# Mutating an antibody Fv against a sigma-70 region 2 protein

The target is an RNA polymerase sigma-70 region 2 domain-containing protein from Bacillota.

Target sequence: MPKTFPPSNYGISAQPALEKYFIQTGFYDLLPLALQLAEEQGFNQDEIIEAICKVNDKFDQYPPTKNRTAWFKTVFQEKLKEARGDILAFQAARKFRQCN

Starting Fv, numbered sequentially along each chain: VH: QVQLVESGGGVVRPGRSLRLSCAASGFTFRNFGMNWVRQAPGKGLEWVAYISYNGDKKYYRDSVKGRFTISRDDSKNTLYLQMNSLRTEDTAVYYCARASRPQGDDDDPPHGLFVWGLGTTVTVSS VL: DIVMTQSPLSLSVTPGEPASISCRSSQSLVDDNGDNYLDWYLQKPGHSPQLLIYLASKRFSGVPDRFSGSGSGTEYTLKISRVEAEDVGVYYCMQSLEYPYTFGQGTKLEIK

Predicted starting complex, target first:
Amino acid sequence: MPKTFPPSNYGISAQPALEKYFIQTGFYDLLPLALQLAEEQGFNQDEIIEAICKVNDKFDQYPPTKNRTAWFKTVFQEKLKEARGDILAFQAARKFRQCN
Amino acid sequence: QVQLVESGGGVVRPGRSLRLSCAASGFTFRNFGMNWVRQAPGKGLEWVAYISYNGDKKYYRDSVKGRFTISRDDSKNTLYLQMNSLRTEDTAVYYCARASRPQGDDDDPPHGLFVWGLGTTVTVSS
Amino acid sequence: DIVMTQSPLSLSVTPGEPASISCRSSQSLVDDNGDNYLDWYLQKPGHSPQLLIYLASKRFSGVPDRFSGSGSGTEYTLKISRVEAEDVGVYYCMQSLEYPYTFGQGTKLEIK
Repeated sequence: MPKTFPPSNYGISAQPALEKYFIQTGFYDLLPLALQLAEEQGFNQDEIIEAICKVNDKFDQYPPTKNRTAWFKTVFQEKLKEARGDILAFQAARKFRQCN
Repeated sequence: QVQLVESGGGVVRPGRSLRLSCAASGFTFRNFGMNWVRQAPGKGLEWVAYISYNGDKKYYRDSVKGRFTISRDDSKNTLYLQMNSLRTEDTAVYYCARASRPQGDDDDPPHGLFVWGLGTTVTVSS
Repeated sequence: DIVMTQSPLSLSVTPGEPASISCRSSQSLVDDNGDNYLDWYLQKPGHSPQLLIYLASKRFSGVPDRFSGSGSGTEYTLKISRVEAEDVGVYYCMQSLEYPYTFGQGTKLEIK
């Protein structure tokens, strides 16, 4: 049974910017699933955008051989974590420069 | 951001040839199957041809099979339609359209024409 | 080839009133997973077609919620709960279950 797709308190709802990236990468049909997965773990819009771009890169190199949706669930969750790491590293580098 | 722009339309006599181009931008072109759809003046939409992301599969409507060739050049982000032996009934606005999702090796078929071009006009008349 | 038949072929609607367009296919459009491979497109005057509804019932990006799609198997319906002036144009259903993809004849929607 598909779950209702609720907005979160400070999480991500379907916004024009997110829809654009999901159309661009060809995963628009999976945007509701992506928002559900991101909400469950508290990822924000910037992290989702970065993650779907990383999913696109992964697809370009290693596309799924079976069950596209299952592949997406696994890869998108992995890329959310990578995106958070990259964004945090960028923010840390920026804060260090500002203190100088 | 995602954009498809057709060119190469014109006025030609029956029996002649034209090559249409569709320039793609704003997405990873090499990952998507592409379609041509046409619309005769005052008429409805008619699917013409499909090419898979890797070019291995090509499908045509029966009325153009053997005369039209769909092809792609991923290095130029460009889709082509070579139209030979043109007939008056080929007169139409020609649109390119991108599939809903990137096509991998899986067996999930694409669904729908999510991104459409602006169209280019082909007129075949005596 | 799967034949797609739309009705009505023309509709004249007073602003604010509902509209309903039906589409019938000569074969079931349901795939092995239970998905209905039926789309709806709108072509506004002077413009390229644009996707409204995919997989029978899913609204595409930017499509107002007054548009809804329903149906299964061989019968499908597009509904507009309250027609607005910007909804003028020609509506097409299309099946994408198998090649060749085929469109219905189109339904021209006008404002009274």

All structures and binding effects here are predictions rather than measurements, and they may be mistaken.

## Heavy-chain N to K at position 31

Changing heavy-chain N31 to K is predicted to weaken binding greatly. The asparagine, in CDR-H1, rests against target F59, whereas the mutant cannot be placed reliably on the target. A long, charged side chain may fit poorly here, even with target D60 nearby. The starting sequence remains the working design.

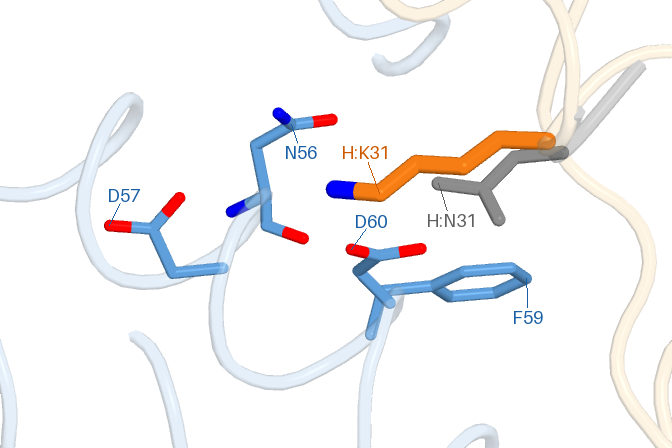
Heavy-chain N to K at position 31, overlaid on the earlier pose, with the old side chain gray, the new one orange and target N56, D57, F59 and D60 blue. Dashes in these pictures mark polar contacts in a single prediction; the text follows the consensus of the predictions, so the two can differ.

## Heavy-chain P to N at position 102

With N replacing heavy-chain P102, the modelled interaction gets much weaker. This CDR-H3 proline nestles against target G26, F27 and F59, and no dependable binding arrangement emerges for the mutant. Polar asparagine probably cannot imitate a rigid, nonpolar ring beside aromatic residues.

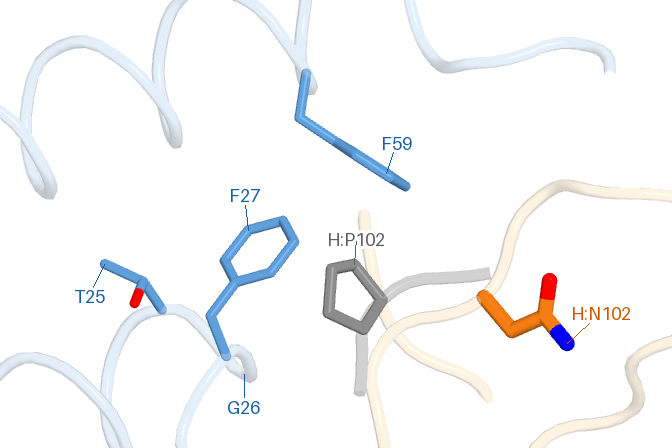
Heavy-chain P to N at position 102, overlaid on the earlier pose beside target G26, F27 and F59.

## Heavy-chain F to N at position 27

The mutant with N in place of heavy-chain F27 is far inferior by the score. The CDR-H1 phenylalanine lies against target Q24, while the mutant's placement is uncertain. The ring may both provide contact surface and support its own loop.

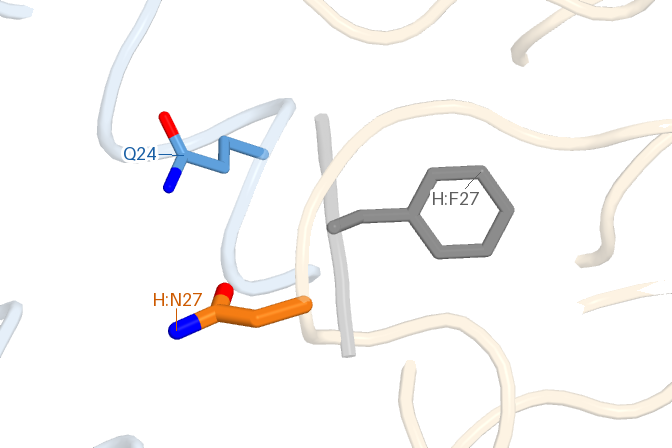
Heavy-chain F to N at position 27, overlaid on the earlier pose beside target Q24.

## Light-chain F to H at position 60

Mutating light-chain F60 to H is predicted to be severely damaging. From CDR-L2, phenylalanine covers target I23 and Y28, but histidine yields no trustworthy complex. Although still aromatic, it is smaller and more polar, which likely suits this hydrophobic patch poorly.

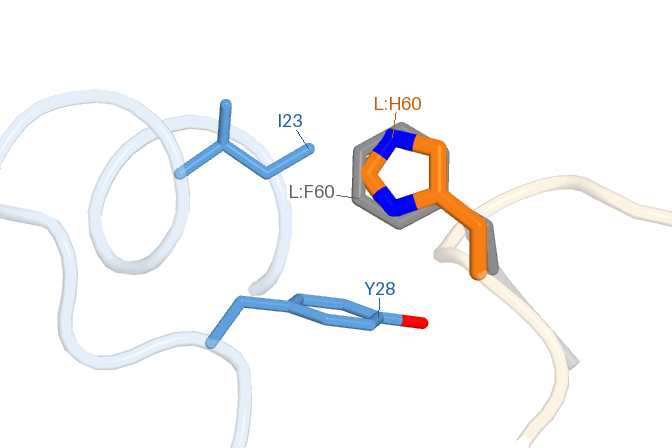
Light-chain F to H at position 60, overlaid on the earlier pose beside target I23 and Y28.

## Heavy-chain G to I at position 104

Replacing heavy-chain G104 with I is predicted to be tolerated, with no clear gain. The CDR-H3 glycine only grazes target F59, P63 and P64, whereas isoleucine presses against target P64, T65 and R68. Heavy-chain F114 meanwhile loses its contact with target Y28, so gains and losses may cancel. The mutation is not kept.

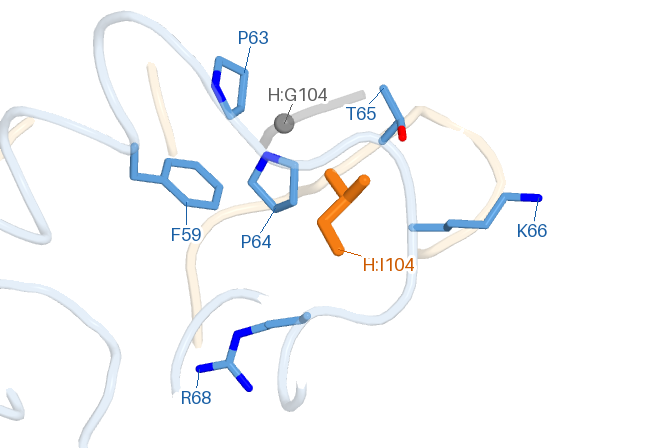
Heavy-chain G to I at position 104, with target F59, P63, P64, T65 and R68.

## Heavy-chain F to Y at position 32

The modelled interaction weakens sharply when heavy-chain F32 becomes Y. The CDR-H1 phenylalanine sits against target G26, and the mutant has no convincing bound position. Glycine lets a ring approach the backbone closely, perhaps leaving no room for an added hydroxyl.

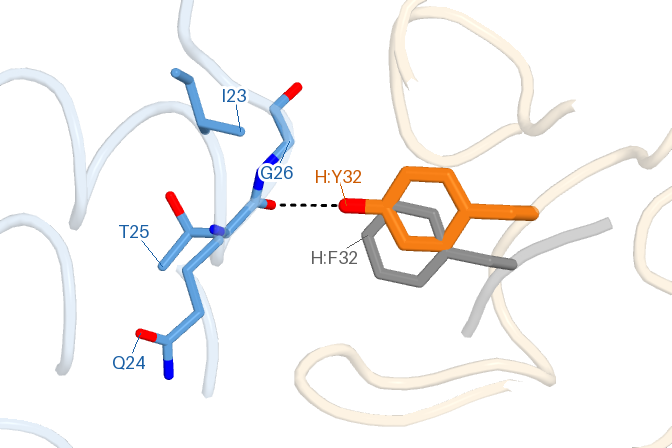
Heavy-chain F to Y at position 32, with target I23, Q24, T25 and G26.

## Heavy-chain F to N at position 32

Exchanging heavy-chain F32 for N is also predicted to weaken binding greatly. The ring that covers target G26 is gone, and the complex becomes uncertain. Together with the tyrosine result, this suggests that the site needs phenylalanine's size and nonpolar character.

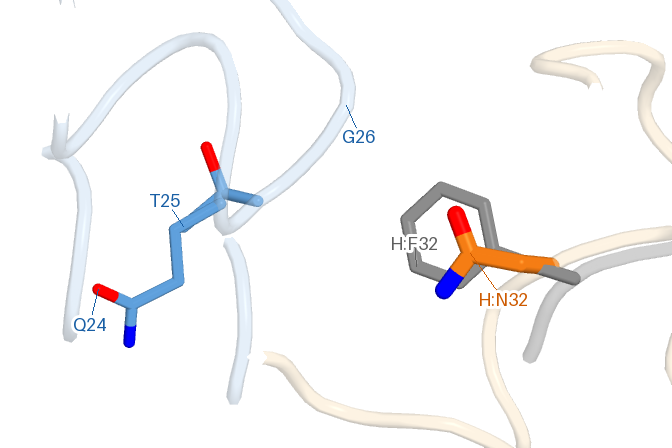
Heavy-chain F to N at position 32, overlaid on the earlier pose beside target Q24, T25 and G26.

## Heavy-chain T to Y at position 28

By the score, Y at heavy-chain position 28 is far inferior to T. The CDR-H1 threonine hydrogen-bonds to target N56, while tyrosine merely leans against it. Bulk seems a poor substitute for a short, well-placed polar group.

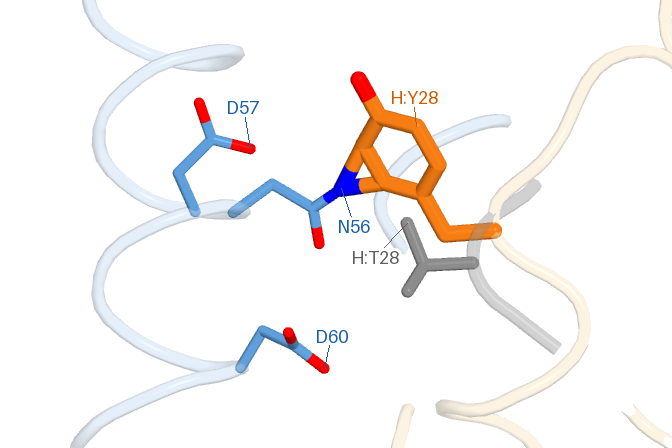
Heavy-chain T to Y at position 28, with target N56, D57 and D60.

## Heavy-chain R to N at position 101

Turning heavy-chain R101 into N makes the modelled interaction weaker. This CDR-H3 arginine lies against target R68 despite their shared positive charge. Asparagine only brushes target D29, and the antibody adopts a different pose. The arginine's packing may be worth more than the repulsion costs.

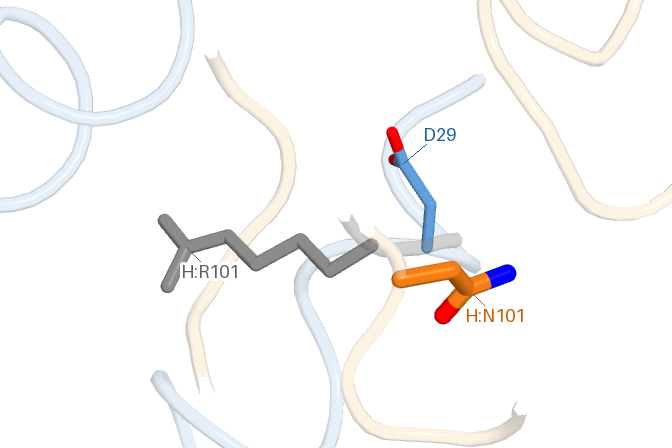
Heavy-chain R to N at position 101 near target D29, with the old binder overlaid on the new pose.

## Heavy-chain P to G at position 102

G in place of heavy-chain P102 is predicted to be damaging. Proline's packing against target G26, F27 and F59 gives way to faint contact with target F59 and R68, and the antibody moves on the target.

Heavy-chain R101 leaves target R68 to pack against target G26 and form a backbone hydrogen bond with it. Heavy-chain F32 gains contact with target T25, but heavy-chain T28 loses its bond to target N56. The new contacts apparently do not repay the losses.

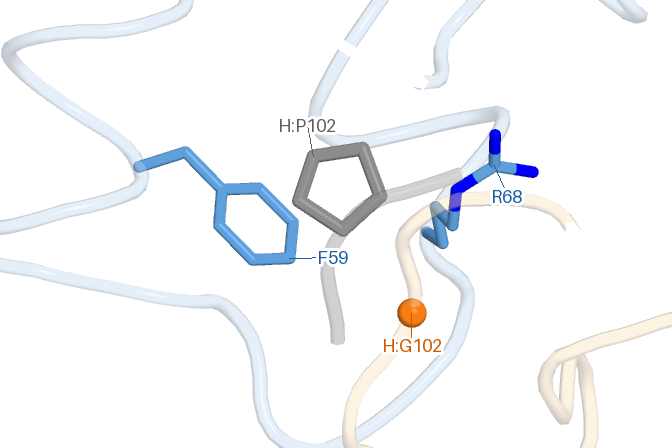
Heavy-chain P to G at position 102 near target F59 and R68, with the old binder overlaid on the new pose.

## Heavy-chain G to N at position 26

Changing heavy-chain G26 to N is predicted to strengthen binding. The glycine hardly reaches target Q24, whereas the new residue hydrogen-bonds to it through its own backbone. The side chain may therefore act indirectly, settling CDR-H1 into a suitable shape. This mutant becomes the working design.

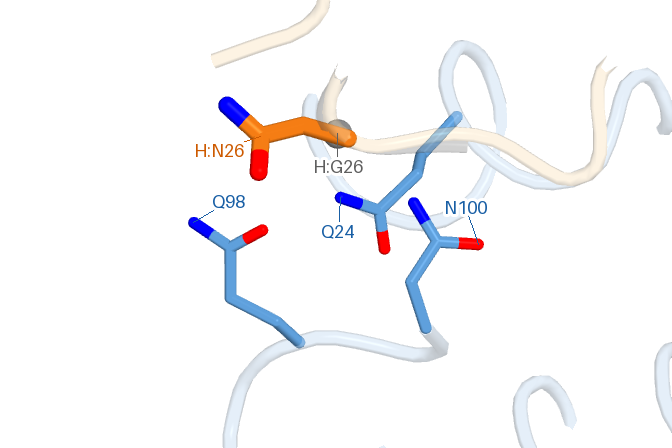
Heavy-chain G to N at position 26, with target Q24, Q98 and N100.

## Heavy-chain P to N at position 102, with heavy-chain N26

Putting N at heavy-chain position 102 of the new working design gives a mutant that is far inferior by the score. Once the proline resting on target G26, F27 and F59 is replaced, the antibody again has no reliable placement. The added bond in CDR-H1 seems unable to compensate.

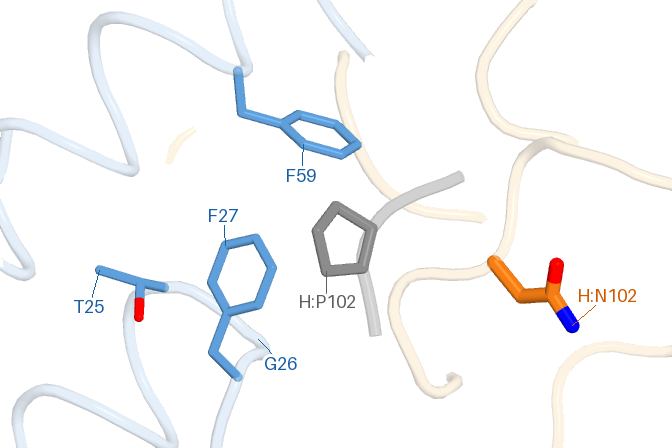
Heavy-chain P to N at position 102, overlaid on the earlier pose beside target G26, F27 and F59.

## Heavy-chain N to K at position 31, with heavy-chain N26

Mutating heavy-chain N31 to K makes the modelled interaction far weaker here too. The asparagine now hydrogen-bonds to target D60 as well as touching target F59, and lysine again leaves the binding mode unresolved. Fit seems to matter more than a possible charge pair.

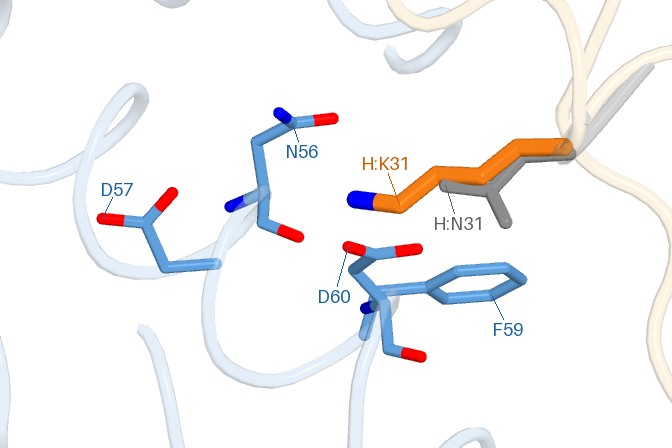
Heavy-chain N to K at position 31, overlaid on the earlier pose beside target N56, D57, F59 and D60.

## Heavy-chain R to D at position 101

Swapping heavy-chain R101 for D is predicted to be severely damaging. Aspartate could in principle attract target R68, which the arginine lies against, yet it makes no consistent target contact. The antibody shifts, and heavy-chain N31 loses its hydrogen bond to target D60. Like asparagine, aspartate may be too short to preserve the packing.

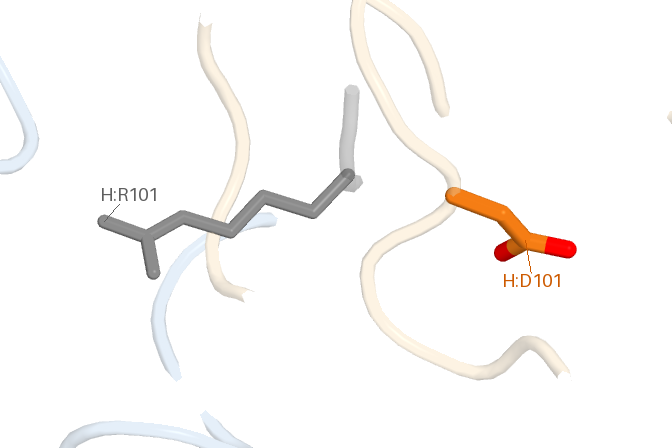
Heavy-chain R to D at position 101, with the old binder overlaid on the new pose and no target residue close enough to draw.

## Light-chain R to K at position 59

With K replacing light-chain R59, the modelled interaction is essentially unchanged. Both residues only skim target Y28 from CDR-L2, so a swap that preserves the charge probably has little to disturb. The working design keeps its arginine.

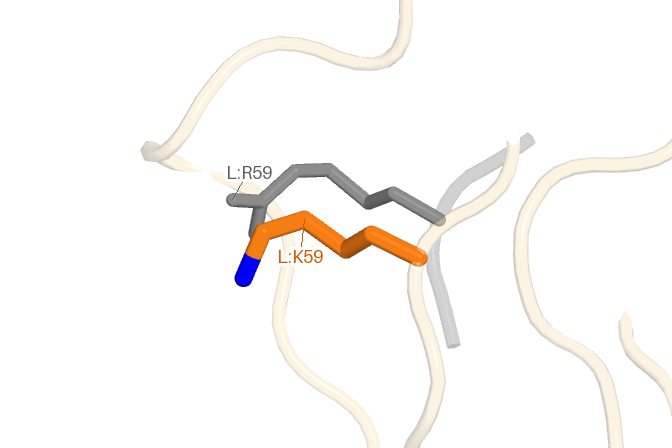
Light-chain R to K at position 59, with no target residue close enough to draw.

## Heavy-chain G to A at position 104

Mutating heavy-chain G104 to A is predicted to be advantageous. In the working design the glycine has no consistent contact with the target, while alanine lightly touches target F59, P63 and P64. Heavy-chain F114 loses its contact with target Y28, as it does with isoleucine.

These contacts do not clearly explain the gain. A methyl group may steady the loop without the bulk of isoleucine, though the comparison is imperfect because the isoleucine mutant lacks heavy-chain N26. The alanine joins the working design.

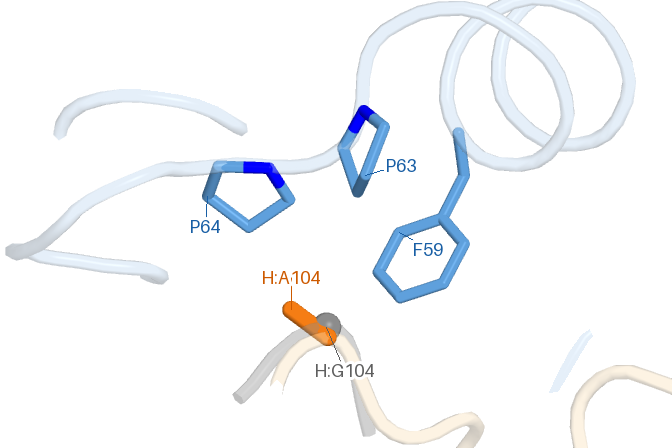
Heavy-chain G to A at position 104, with target F59, P63 and P64.

## Heavy-chain P to D at position 102

D in place of heavy-chain P102 is predicted to weaken binding greatly. Proline still sits against target G26, F27 and F59, whereas the mutant gives no dependable complex. Burying a negative charge on this nonpolar surface is probably costly, and aspartate, like asparagine and glycine, lacks the ring that restrains the loop.

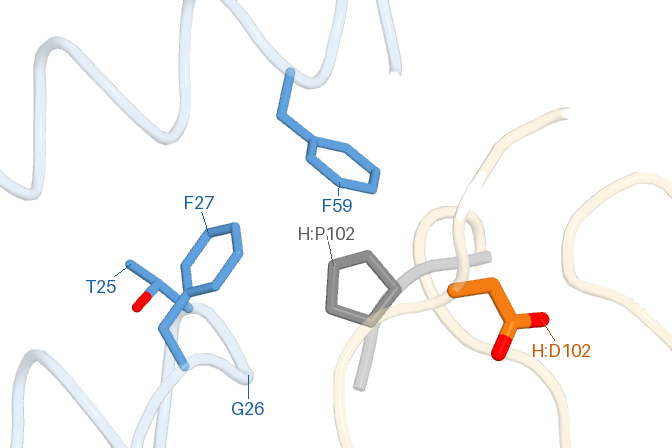
Heavy-chain P to D at position 102, with target T25, G26, F27 and F59.

## The final design: heavy-chain G to N at position 26 and G to A at position 104

The best design carries these two mutations. It is superior to the starting Fv by the score, and its interface is predicted with confidence.

Final sequence: VH: QVQLVESGGGVVRPGRSLRLSCAASNFTFRNFGMNWVRQAPGKGLEWVAYISYNGDKKYYRDSVKGRFTISRDDSKNTLYLQMNSLRTEDTAVYYCARASRPQADDDDPPHGLFVWGLGTTVTVSS VL: DIVMTQSPLSLSVTPGEPASISCRSSQSLVDDNGDNYLDWYLQKPGHSPQLLIYLASKRFSGVPDRFSGSGSGTEYTLKISRVEAEDVGVYYCMQSLEYPYTFGQGTKLEIK

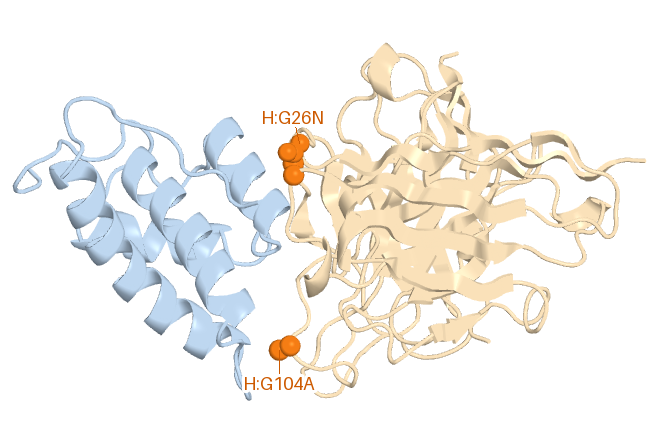
The whole final complex, with the target pale blue, the antibody pale orange and the side chains of heavy-chain N26 and A104 as orange spheres.

## What this target wants from a binder

The predictions favor keeping the nonpolar rings that carry the interface: heavy-chain F27 against target Q24, heavy-chain F32 against target G26, heavy-chain P102 against target G26, F27 and F59, and light-chain F60 over target I23 and Y28. Beside them, they favor short polar side chains, with heavy-chain T28 bonding to target N56 and heavy-chain N31 to target D60. The long heavy-chain R101 is preferred next to target R68 despite the like charges.

Other modelled contacts persist but are untested by mutation. Heavy-chain R30 forms a salt bridge with target D60, heavy-chain R98 bonds to the target backbone at I23, and heavy-chain V2 touches target Q24. Light-chain Y54 and S61 meet target Y28, and the serine also bonds to target E19.

The predicted gains come from modest replacements for glycines that make little contact, namely N at heavy-chain position 26 and A at heavy-chain position 104. The predictions argue against removing the rings or making them more polar, putting large side chains at heavy-chain positions 28 and 31, and giving up a close fit for a possible charge pair.